The starting design was a 79-residue helical minibinder, modelled against a globin-sensor domain-containing protein from a Deltaproteobacteria bacterium.

Target sequence: MDTIREMMDYVGFGAADGEALQALLPFADPVLPMIADRFYEAIDRSPGARRVFVNDAQIQRLKVSMQIWLRQLLEGPWDTEYWERRRSIGRTHVRVGLPERYMFTAMNLLRAELVDIARKNLHDERAWVTCHAVARVCDLELAVMCSTFMEAHEDQRTKPSRT

Starting design: DEREEAFRILRSLSDAELARVGRILSLVRQLIATGSTDPELRRRLRERARRISPRARFALRVLAENNGANEEILRIIAQ

Folding the sequences together gives this model.
């Protein structure tokens, strides 16, 4: 059973949400670098979150990756291949030891950026529709990331001594 | 400048046309990622760009240029 398909159905994420996100993309695209800068500035002000990063060169690579990640969130398609890419990103976060709580605060920052773009650039009713689409996709992203974190923790706790 | 004009145009588009611009921008990035020479992607870009207004094509061109589209891609959008 495709659990992500079930979660998408649960929240009602469909073609209308995809169109709303794609309509946001022309406004978001030129400002992705500034969003990335603000994102890592906020993290830098948090000692607990900041400790995960090794150096400035790593941070620059992560800003590029975050821009790609955010662009894909708005472009779609939100198909099986898309969500497999997101699971892979989630597994990387587990591997580098990011505490789970920072996934939630990071997603909140990104959600706020997208809401601000929608409010500033779209007519009121369209902005509302788009904010709901943003909320749905951001929560689906969190669900996928949490699932990979839980799977990794379960594997480590229950991993037999195979050697 | 051109970025400001593009944003003014984007804000003036209907919801349907704005979504079309977003989807075409994704196609532009896909084309760039494959080396800008894929004939099927170029054909799709040409076909879809003709279905948006000239004003929307101007805004799309500015966005495409910001994404590193070469002159051939920009010419396809303008047609």
């Amino acid at each position: 059973m495709d659990t992500i398909r079930e979660m998408m159905d649960y929240v009602g994420f469909g073609a209308a949400d995809g169109e709303a996100l794609q309509a946001l993309l022309p406004f978001a695209d030129p400002v992705l670098p500034m969003i990335a800068d603000r994102f890592y500035e906020a993290i830098d002000r948090s000692p607990g979150a900041r400790r995960v990063f090794v150096n400035d060169a790593q941070i620059q690579r992560l800003k590029v990756s975050m821009q790609i990640w955010l662009r894909q969130l708005l472009e779609g398609p939100w198909d099986t291949e898309y969500w497999e890419r997101r699971r892979s990103i989630g597994r990387t976060h587990v591997r580098v030891g990011l505490p789970e709580r920072y996934m939630f605060t990071a997603m909140n920052l990104l959600r706020a950026e997208l809401v601000d773009i929608a409010r500033k650039n779209l007519h009121d009713e369209r902005a509302w529709v788009t904010c709901h689409a943003v909320a749905r996709v951001c929560d689906l992203e969190l669900a996928v990331m949490c699932s990979t974190f839980m799977e990794a923790h379960e594997d480590q706790r229950t991993k037999p001594s195979r050697t | 400048d051109e970025r400001e004009e593009a944003f003014r145009i984007l804000r003036s588009l209907s919801d349907a046309e704005l979504a079309r611009v977003g989807r075409i921008l994704s196609l532009v990035r896909q084309l760039i990622a494959t080396g800008s020479t894929d004939p099927e992607l170029r054909r799709r870009l040409r076909e879809r760009a003709r279905r948006i207004s000239p004003r929307a094509r101007f805004a799309l061109r500015v966005l495409a240029e910001n994404n590193g589209a070469n002159e051939e891609i920009l010419r396809i959008i303008a047609q």

Every structure and every verdict on binding here came from computation, not from experiment.

The binder sat over a nonpolar patch formed by the target's Ala23, Pro26, Phe27 and Pro30. It covered this patch with Arg3, Phe7, Leu10 and Arg11 from helix 1, Leu18, Ala19 and Val21 from helix 2, and Leu63 from helix 4. Around the edge, its Arg11 and Asn67 hydrogen-bonded to target Asn121 and Asp29 respectively, and its Asp15 formed a salt bridge with target Arg126.

The first variant put methionine in place of the binder's Gly22 and isoleucine in place of its Leu63. The glycine, in helix 2, had grazed target Gln22, Leu25 and Pro26, while the leucine had rested on target Pro26 and Pro30. The pair scored far below the starting design, and no reliable binding pose emerged. A long side chain may have crowded the gap over the glycine, although either swap could have been responsible.

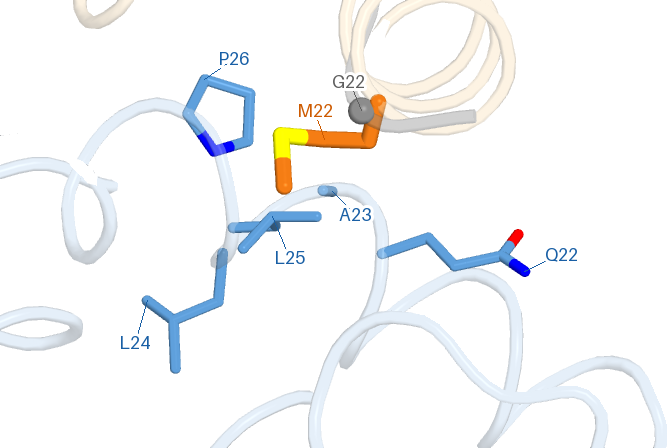
Methionine (orange) in place of Gly22 (gray), laid onto the earlier pose, with target residues Gln22 through Pro26 in blue. Here and below, any dashes link polar atoms that lie close in one sampled model; the text goes by what most predictions agree on, which may be fewer bonds.

Next came two swaps in helix 4, methionine in place of Leu63 and lysine in place of Asn66. The leucine had covered the two target prolines, and the asparagine had just reached target Asp29 and Pro30. This variant scored far below the start and had no dependable pose. Flexible methionine possibly fitted the proline rings less well than leucine, but the added charge could also have mattered.

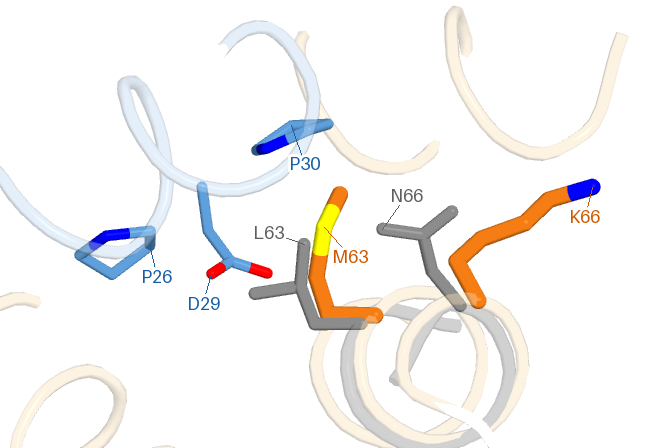
Methionine in place of Leu63 and lysine in place of Asn66, near target Pro26, Asp29 and Pro30.

Tyrosine in place of Phe7 was combined with lysine in place of Leu63. Both old residues had touched target Pro30, with the phenylalanine also meeting target Phe27 and the leucine target Pro26. The result scored below the start. The tyrosine kept Phe27, left Pro30 and hydrogen-bonded to target Asn121, which binder Arg11 released, while the lysine only skimmed the prolines. New polar links, including a salt bridge from binder Arg29 to target Asp29, apparently did not repay the lost nonpolar packing.

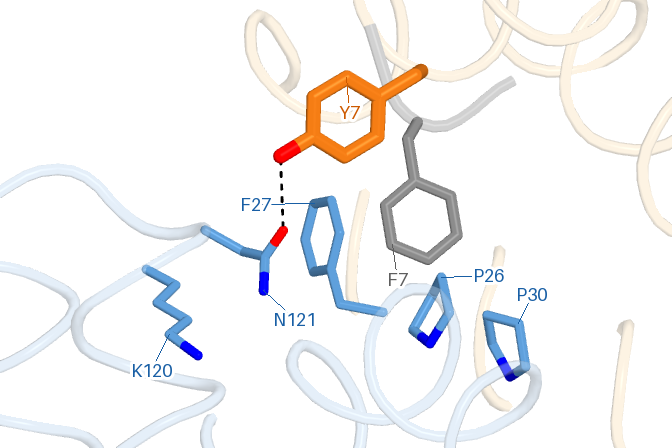
Tyrosine in place of Phe7, with target Phe27, Pro30 and Asn121.

Alanine in place of Gly22 added just a methyl group where the binder had brushed target Gln22, Leu25 and Pro26. On its own, this swap scored below the start. The alanine settled against target Pro26 and polar contacts appeared elsewhere, but binder Val21 lost that proline and binder Arg23 lost target Gln22. Glycine lets a helix approach a surface very closely, and even a methyl group seemed enough to displace its neighbours.

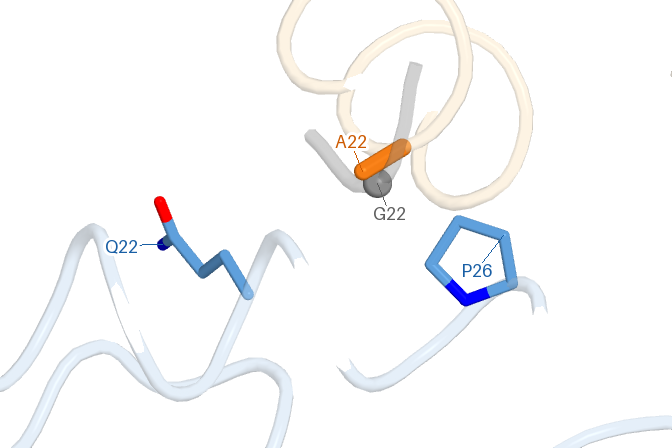
Alanine in place of Gly22, beside target Gln22 and Pro26.

Another single swap put methionine in place of Arg29, a helix 2 residue that had lain against target Arg71, bringing two positive charges close together. The variant scored far below the start, with no trustworthy pose. Removing an apparent repulsion was therefore no help. One possible reason is that the arginine also complemented the target's nearby acids, Asp29 and Glu75, each of which it had bridged in an earlier variant.

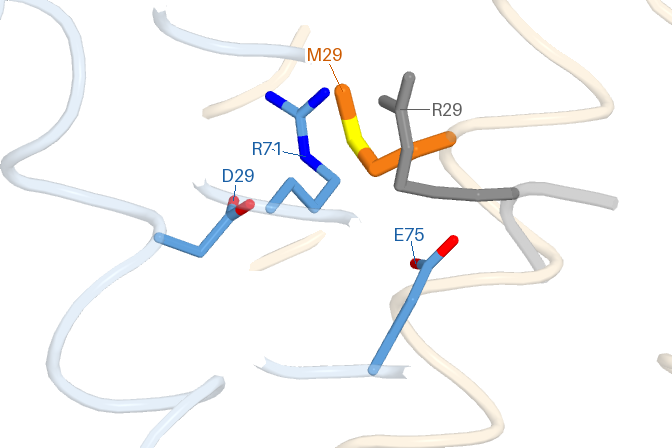
Methionine in place of Arg29, with target Asp29, Arg71 and Glu75.

Valine in place of Ala19 came with aspartate in place of Gly22. The alanine had sat on target Ala23, and the glycine had lightly met the target around Pro26. Together they scored far below the start, and the binder could not be placed with confidence. Both swaps added bulk to a close-fitting face of helix 2, and the aspartate may also have brought a charge into a spot with little access to water.

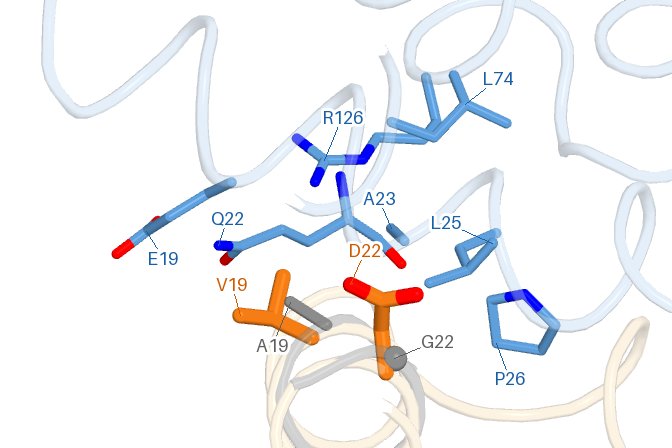
Aspartate in place of Gly22 and valine in place of Ala19, laid onto the earlier pose near target Gln22, Ala23 and Pro26.

Valine in place of Ala19, the residue over target Ala23, was then paired with tyrosine in place of Leu10, which had pressed against target Pro26 and Phe27. This combination scored far below the start and yielded no convincing pose. The tyrosine's hydroxyl might have suited the nonpolar patch poorly, or the branched valine might have been too wide, but there were no contacts to decide between them.

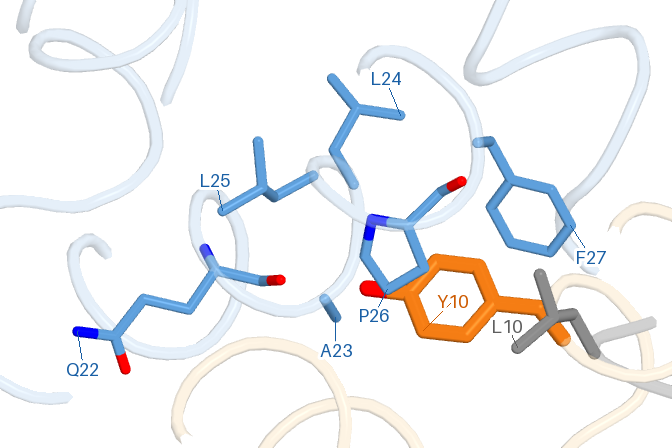
Tyrosine in place of Leu10, laid onto the earlier pose among target residues Gln22 through Phe27.

The following variant carried phenylalanine in place of Leu10 and serine in place of Ala16. The leucine had lain on target Pro26 and Phe27, whereas the alanine, in helix 2, had no lasting contact. It scored above the start and became the best design so far, with both swaps carried forward. The phenylalanine met the same two target residues, and the serine stayed off the interface. An aromatic face plausibly matched the proline and phenyl rings better, though the two swaps were never separated.

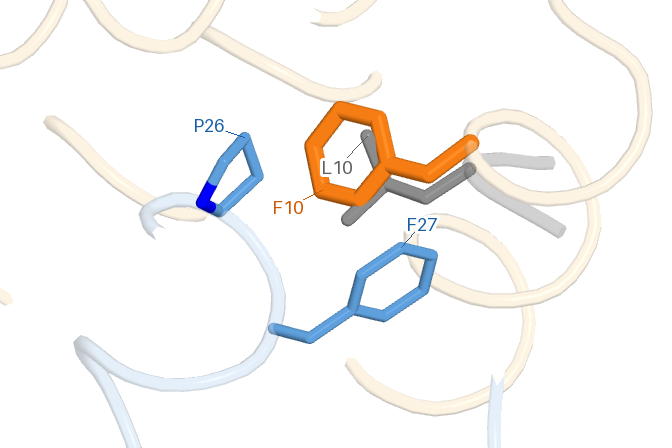
Phenylalanine in place of Leu10, with target Pro26 and Phe27.

Onto that design went tryptophan in place of Arg3 and threonine in place of Ser14. The arginine had leaned on target Pro30, and the serine, in the loop after helix 1, had grazed target Arg126. The variant scored above the best design so far, and both swaps were kept. Each new residue had the same contact as its predecessor. A broad indole ring may have covered the proline better than arginine's slender chain, but the threonine could have contributed too.

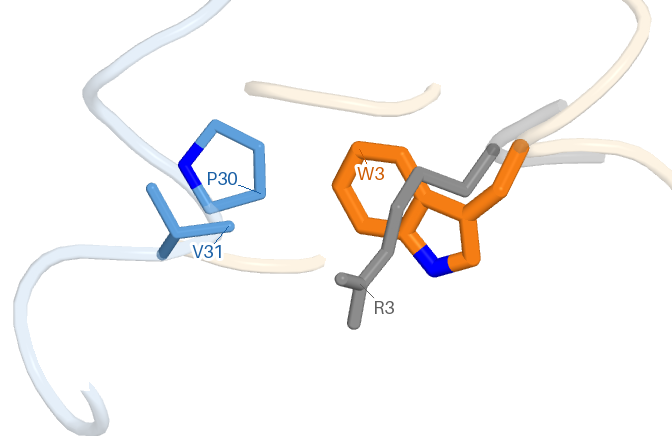
Tryptophan in place of Arg3, near target Pro30 and Val31.

Leucine in place of the new Trp3, on target Pro30, was tried with lysine in place of Ser26, a helix 2 residue that had hydrogen-bonded to target Glu75. The pair scored far below the best design so far, leaving the pose uncertain. Lysine can pair with glutamate, but it may have been too long for a space that serine filled. Losing the ring over the proline was another possible cost.

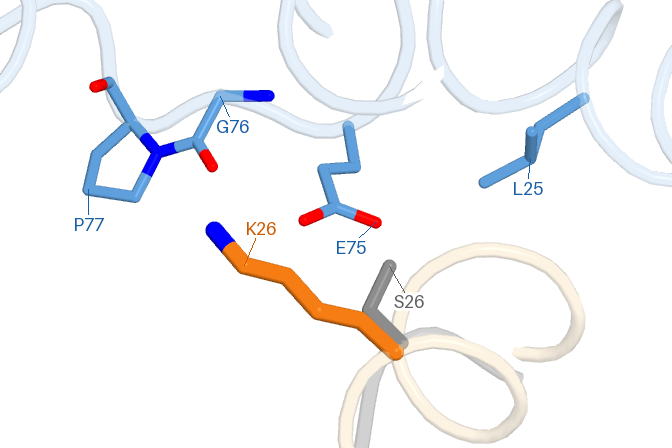
Lysine in place of Ser26, laid onto the earlier pose near target Leu25 and Glu75.

Alanine in place of Asp15, near the beginning of helix 2, removed the side chain that had formed a salt bridge with target Arg126. This lone swap scored above the best design so far and was carried forward. The alanine made only glancing contact with target Glu19, Ala23 and Arg126, so the contacts did not explain the gain. Exposed salt bridges are often worth little, and alanine's preference for helices, or the removal of an acid near target Glu19, may have counted for more.

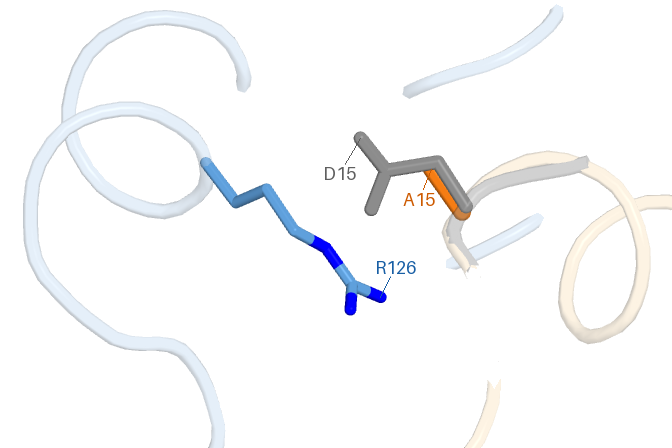
Alanine in place of Asp15, with target Arg126.

Methionine in place of Phe7 and alanine in place of Phe10 changed two helix 1 rings that had together spanned target Pro26, Phe27 and Pro30. The variant scored far below the best design so far. The methionine only brushed target Pro26 and Phe27, and the alanine held Phe27 alone. Binder Arg29 gained salt bridges to target Asp29 and Glu75, but these seemed a poor substitute for covering the prolines.

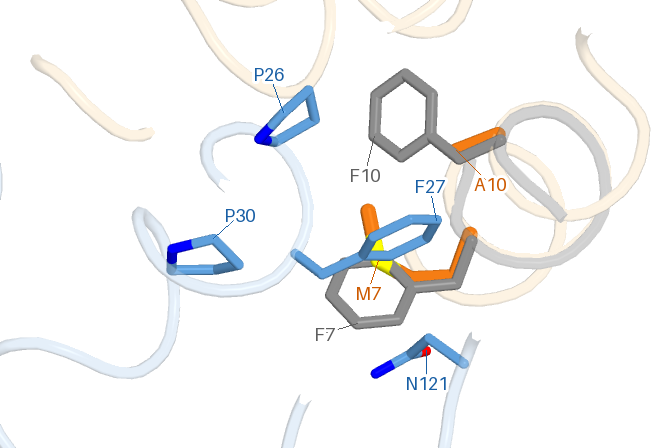
Methionine in place of Phe7 and alanine in place of Phe10, with target Pro26, Phe27 and Pro30.

Proline in place of Thr14 accompanied arginine in place of Asn66. Both old residues had been on the fringe, the threonine by target Arg126 and the asparagine by target Asp29 and Pro30. These swaps scored below the best design so far. The proline kept the faint touch on Arg126, while the new arginine found no consistent partner. Such small contact changes left the cause unclear, although proline may have constrained the loop.

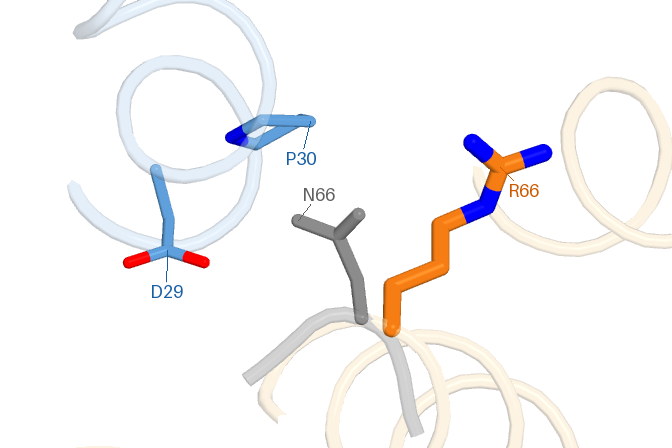
Arginine in place of Asn66, near target Asp29 and Pro30.

Alanine in place of Phe10 was next joined by isoleucine in place of Val21. Both old side chains had touched target Pro26, and the ring had also met target Phe27. The outcome was a score far below the best design so far. The isoleucine stayed on Pro26, but the new alanine reached only Phe27, and binder Ala19 came away from target Ala23. As in the other variant with alanine at position 10, a gap left by the ring was a likely cause.

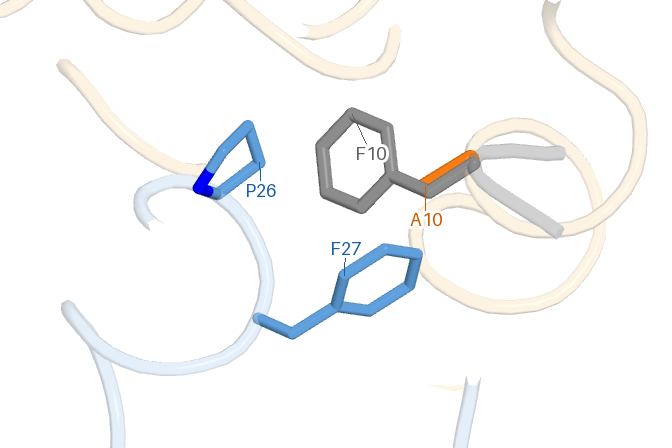
Alanine in place of Phe10, beside target Pro26 and Phe27.

Another variant had arginine in place of both Glu5 and Asn66. The glutamate, in helix 1, had made no regular contact, and the asparagine had skimmed target Asp29 and Pro30. It scored far below the best design so far. Binder Arg66 now lay against target Pro30 and hydrogen-bonded to its backbone, while binder Arg5 remained unengaged. The contacts did not account for the drop, which might have reflected the added positive charge or an effect on the binder's own fold.

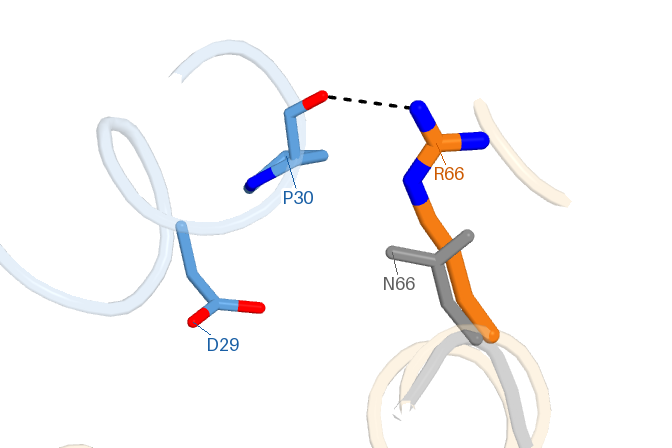
Arginine in place of Asn66, with target Asp29 and Pro30.

Within helix 2, isoleucine in place of Val21 was combined with leucine in place of Arg29. The valine had rested on target Pro26 and the arginine on target Arg71. This variant scored far below the best design so far and lacked a credible pose. It echoed the methionine swap at position 29, suggesting that a nonpolar side chain did not suit that charged edge, though the isoleucine may have shared the blame.

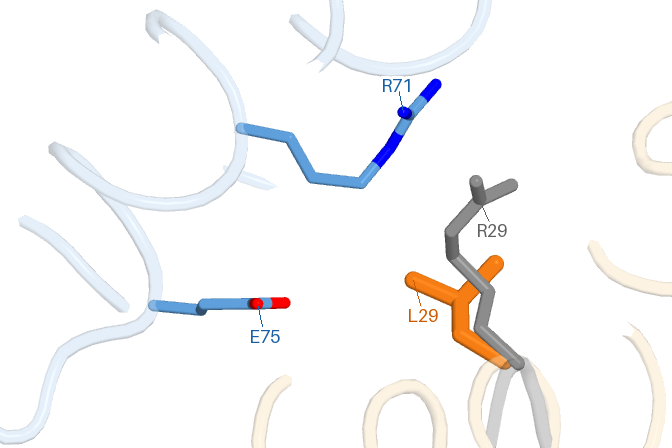
Leucine in place of Arg29, laid onto the earlier pose near target Arg71 and Glu75.

Isoleucine in place of Phe10 came with glutamine in place of Ala19. The ring had covered target Pro26 and Phe27, and the alanine by now nestled among target Glu19, Gln22 and Ala23. Scoring far below the best design so far, the variant gave no reliable pose. It may have lost a useful flat surface at one position, overfilled a tight space at the other, or both.

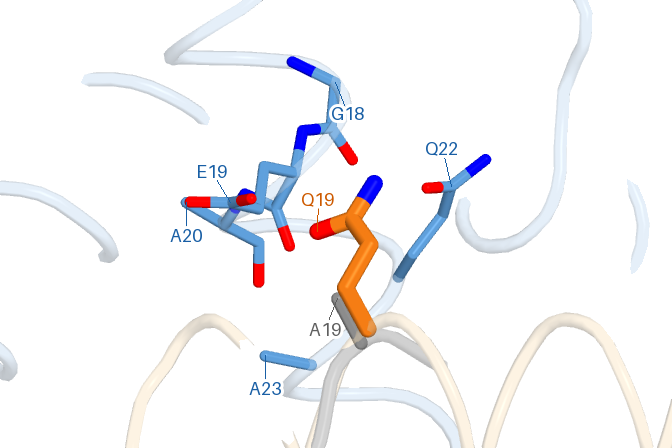
Glutamine in place of Ala19, laid onto the earlier pose near target Glu19, Gln22 and Ala23.

Tryptophan in place of Leu13 was paired with methionine in place of Val21. The leucine, in the loop, had been linked to target Arg126 by a backbone hydrogen bond, and the valine had touched target Pro26. The pair scored far below the best design so far, and its placement on the target was unresolved. Either larger side chain could have disturbed the fit of the loop and helix 2.

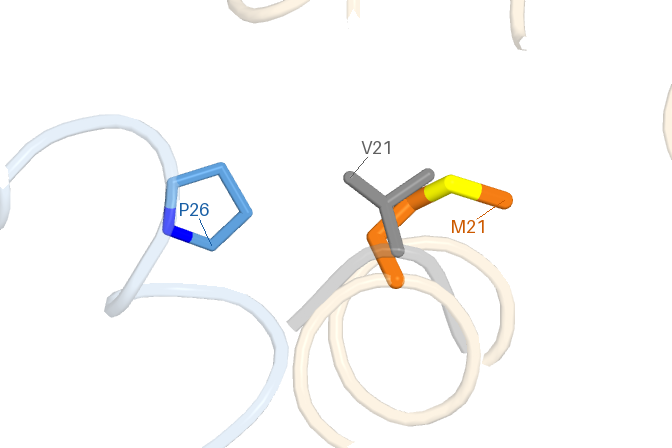
Methionine in place of Val21, laid onto the earlier pose beside target Pro26.

The best design overall was therefore the one with tryptophan in place of Arg3, phenylalanine in place of Leu10, threonine in place of Ser14, alanine in place of Asp15 and serine in place of Ala16. It scored far above the start, and its interface was predicted with confidence.

Final design: DEWEEAFRIFRSLTASELARVGRILSLVRQLIATGSTDPELRRRLRERARRISPRARFALRVLAENNGANEEILRIIAQ

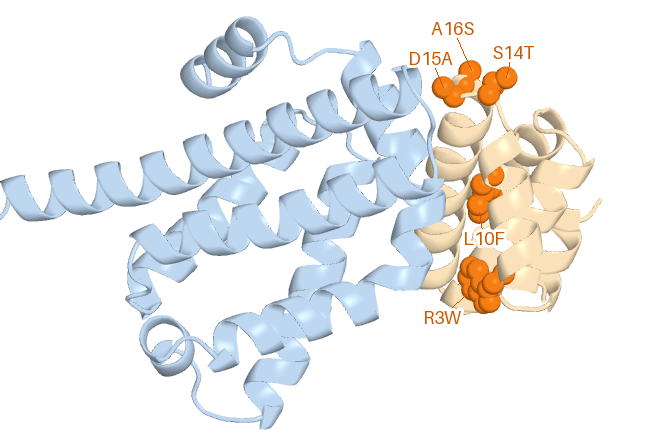
The whole final complex, with the target in pale blue, the binder in pale orange and the side chains that differ from the start as orange spheres.

For this target, the predictions favored broad nonpolar cover of its Pro26, Phe27 and Pro30. The binder supplied this with aromatic rings at positions 3, 7 and 10, supported by its aliphatic Leu18, Val21 and Leu63. Where helix 2 came close, the predictions favored small residues: glycine at 22 and, on the evidence of paired swaps only, alanine at 19. Alanine was also preferred to aspartate at 15. At the rim, the best design kept hydrogen bonds from its Arg11, Arg23, Ser26 and Asn67 to target Asn121, Gln22, Glu75 and Asp29 respectively, along with the backbone bond between its Leu13 and target Arg126.

The clearest things to avoid, each isolated by a single swap, were adding a side chain at binder position 22 and making position 29 nonpolar. Paired swaps also argued against removing the helix 1 rings, enlarging positions 19, 21 or 26, replacing Leu63, or putting a positive charge at 66. Overall, the predictions favored a close fit over the target's proline and phenylalanine patch more than extra salt bridges or hydrogen bonds around it.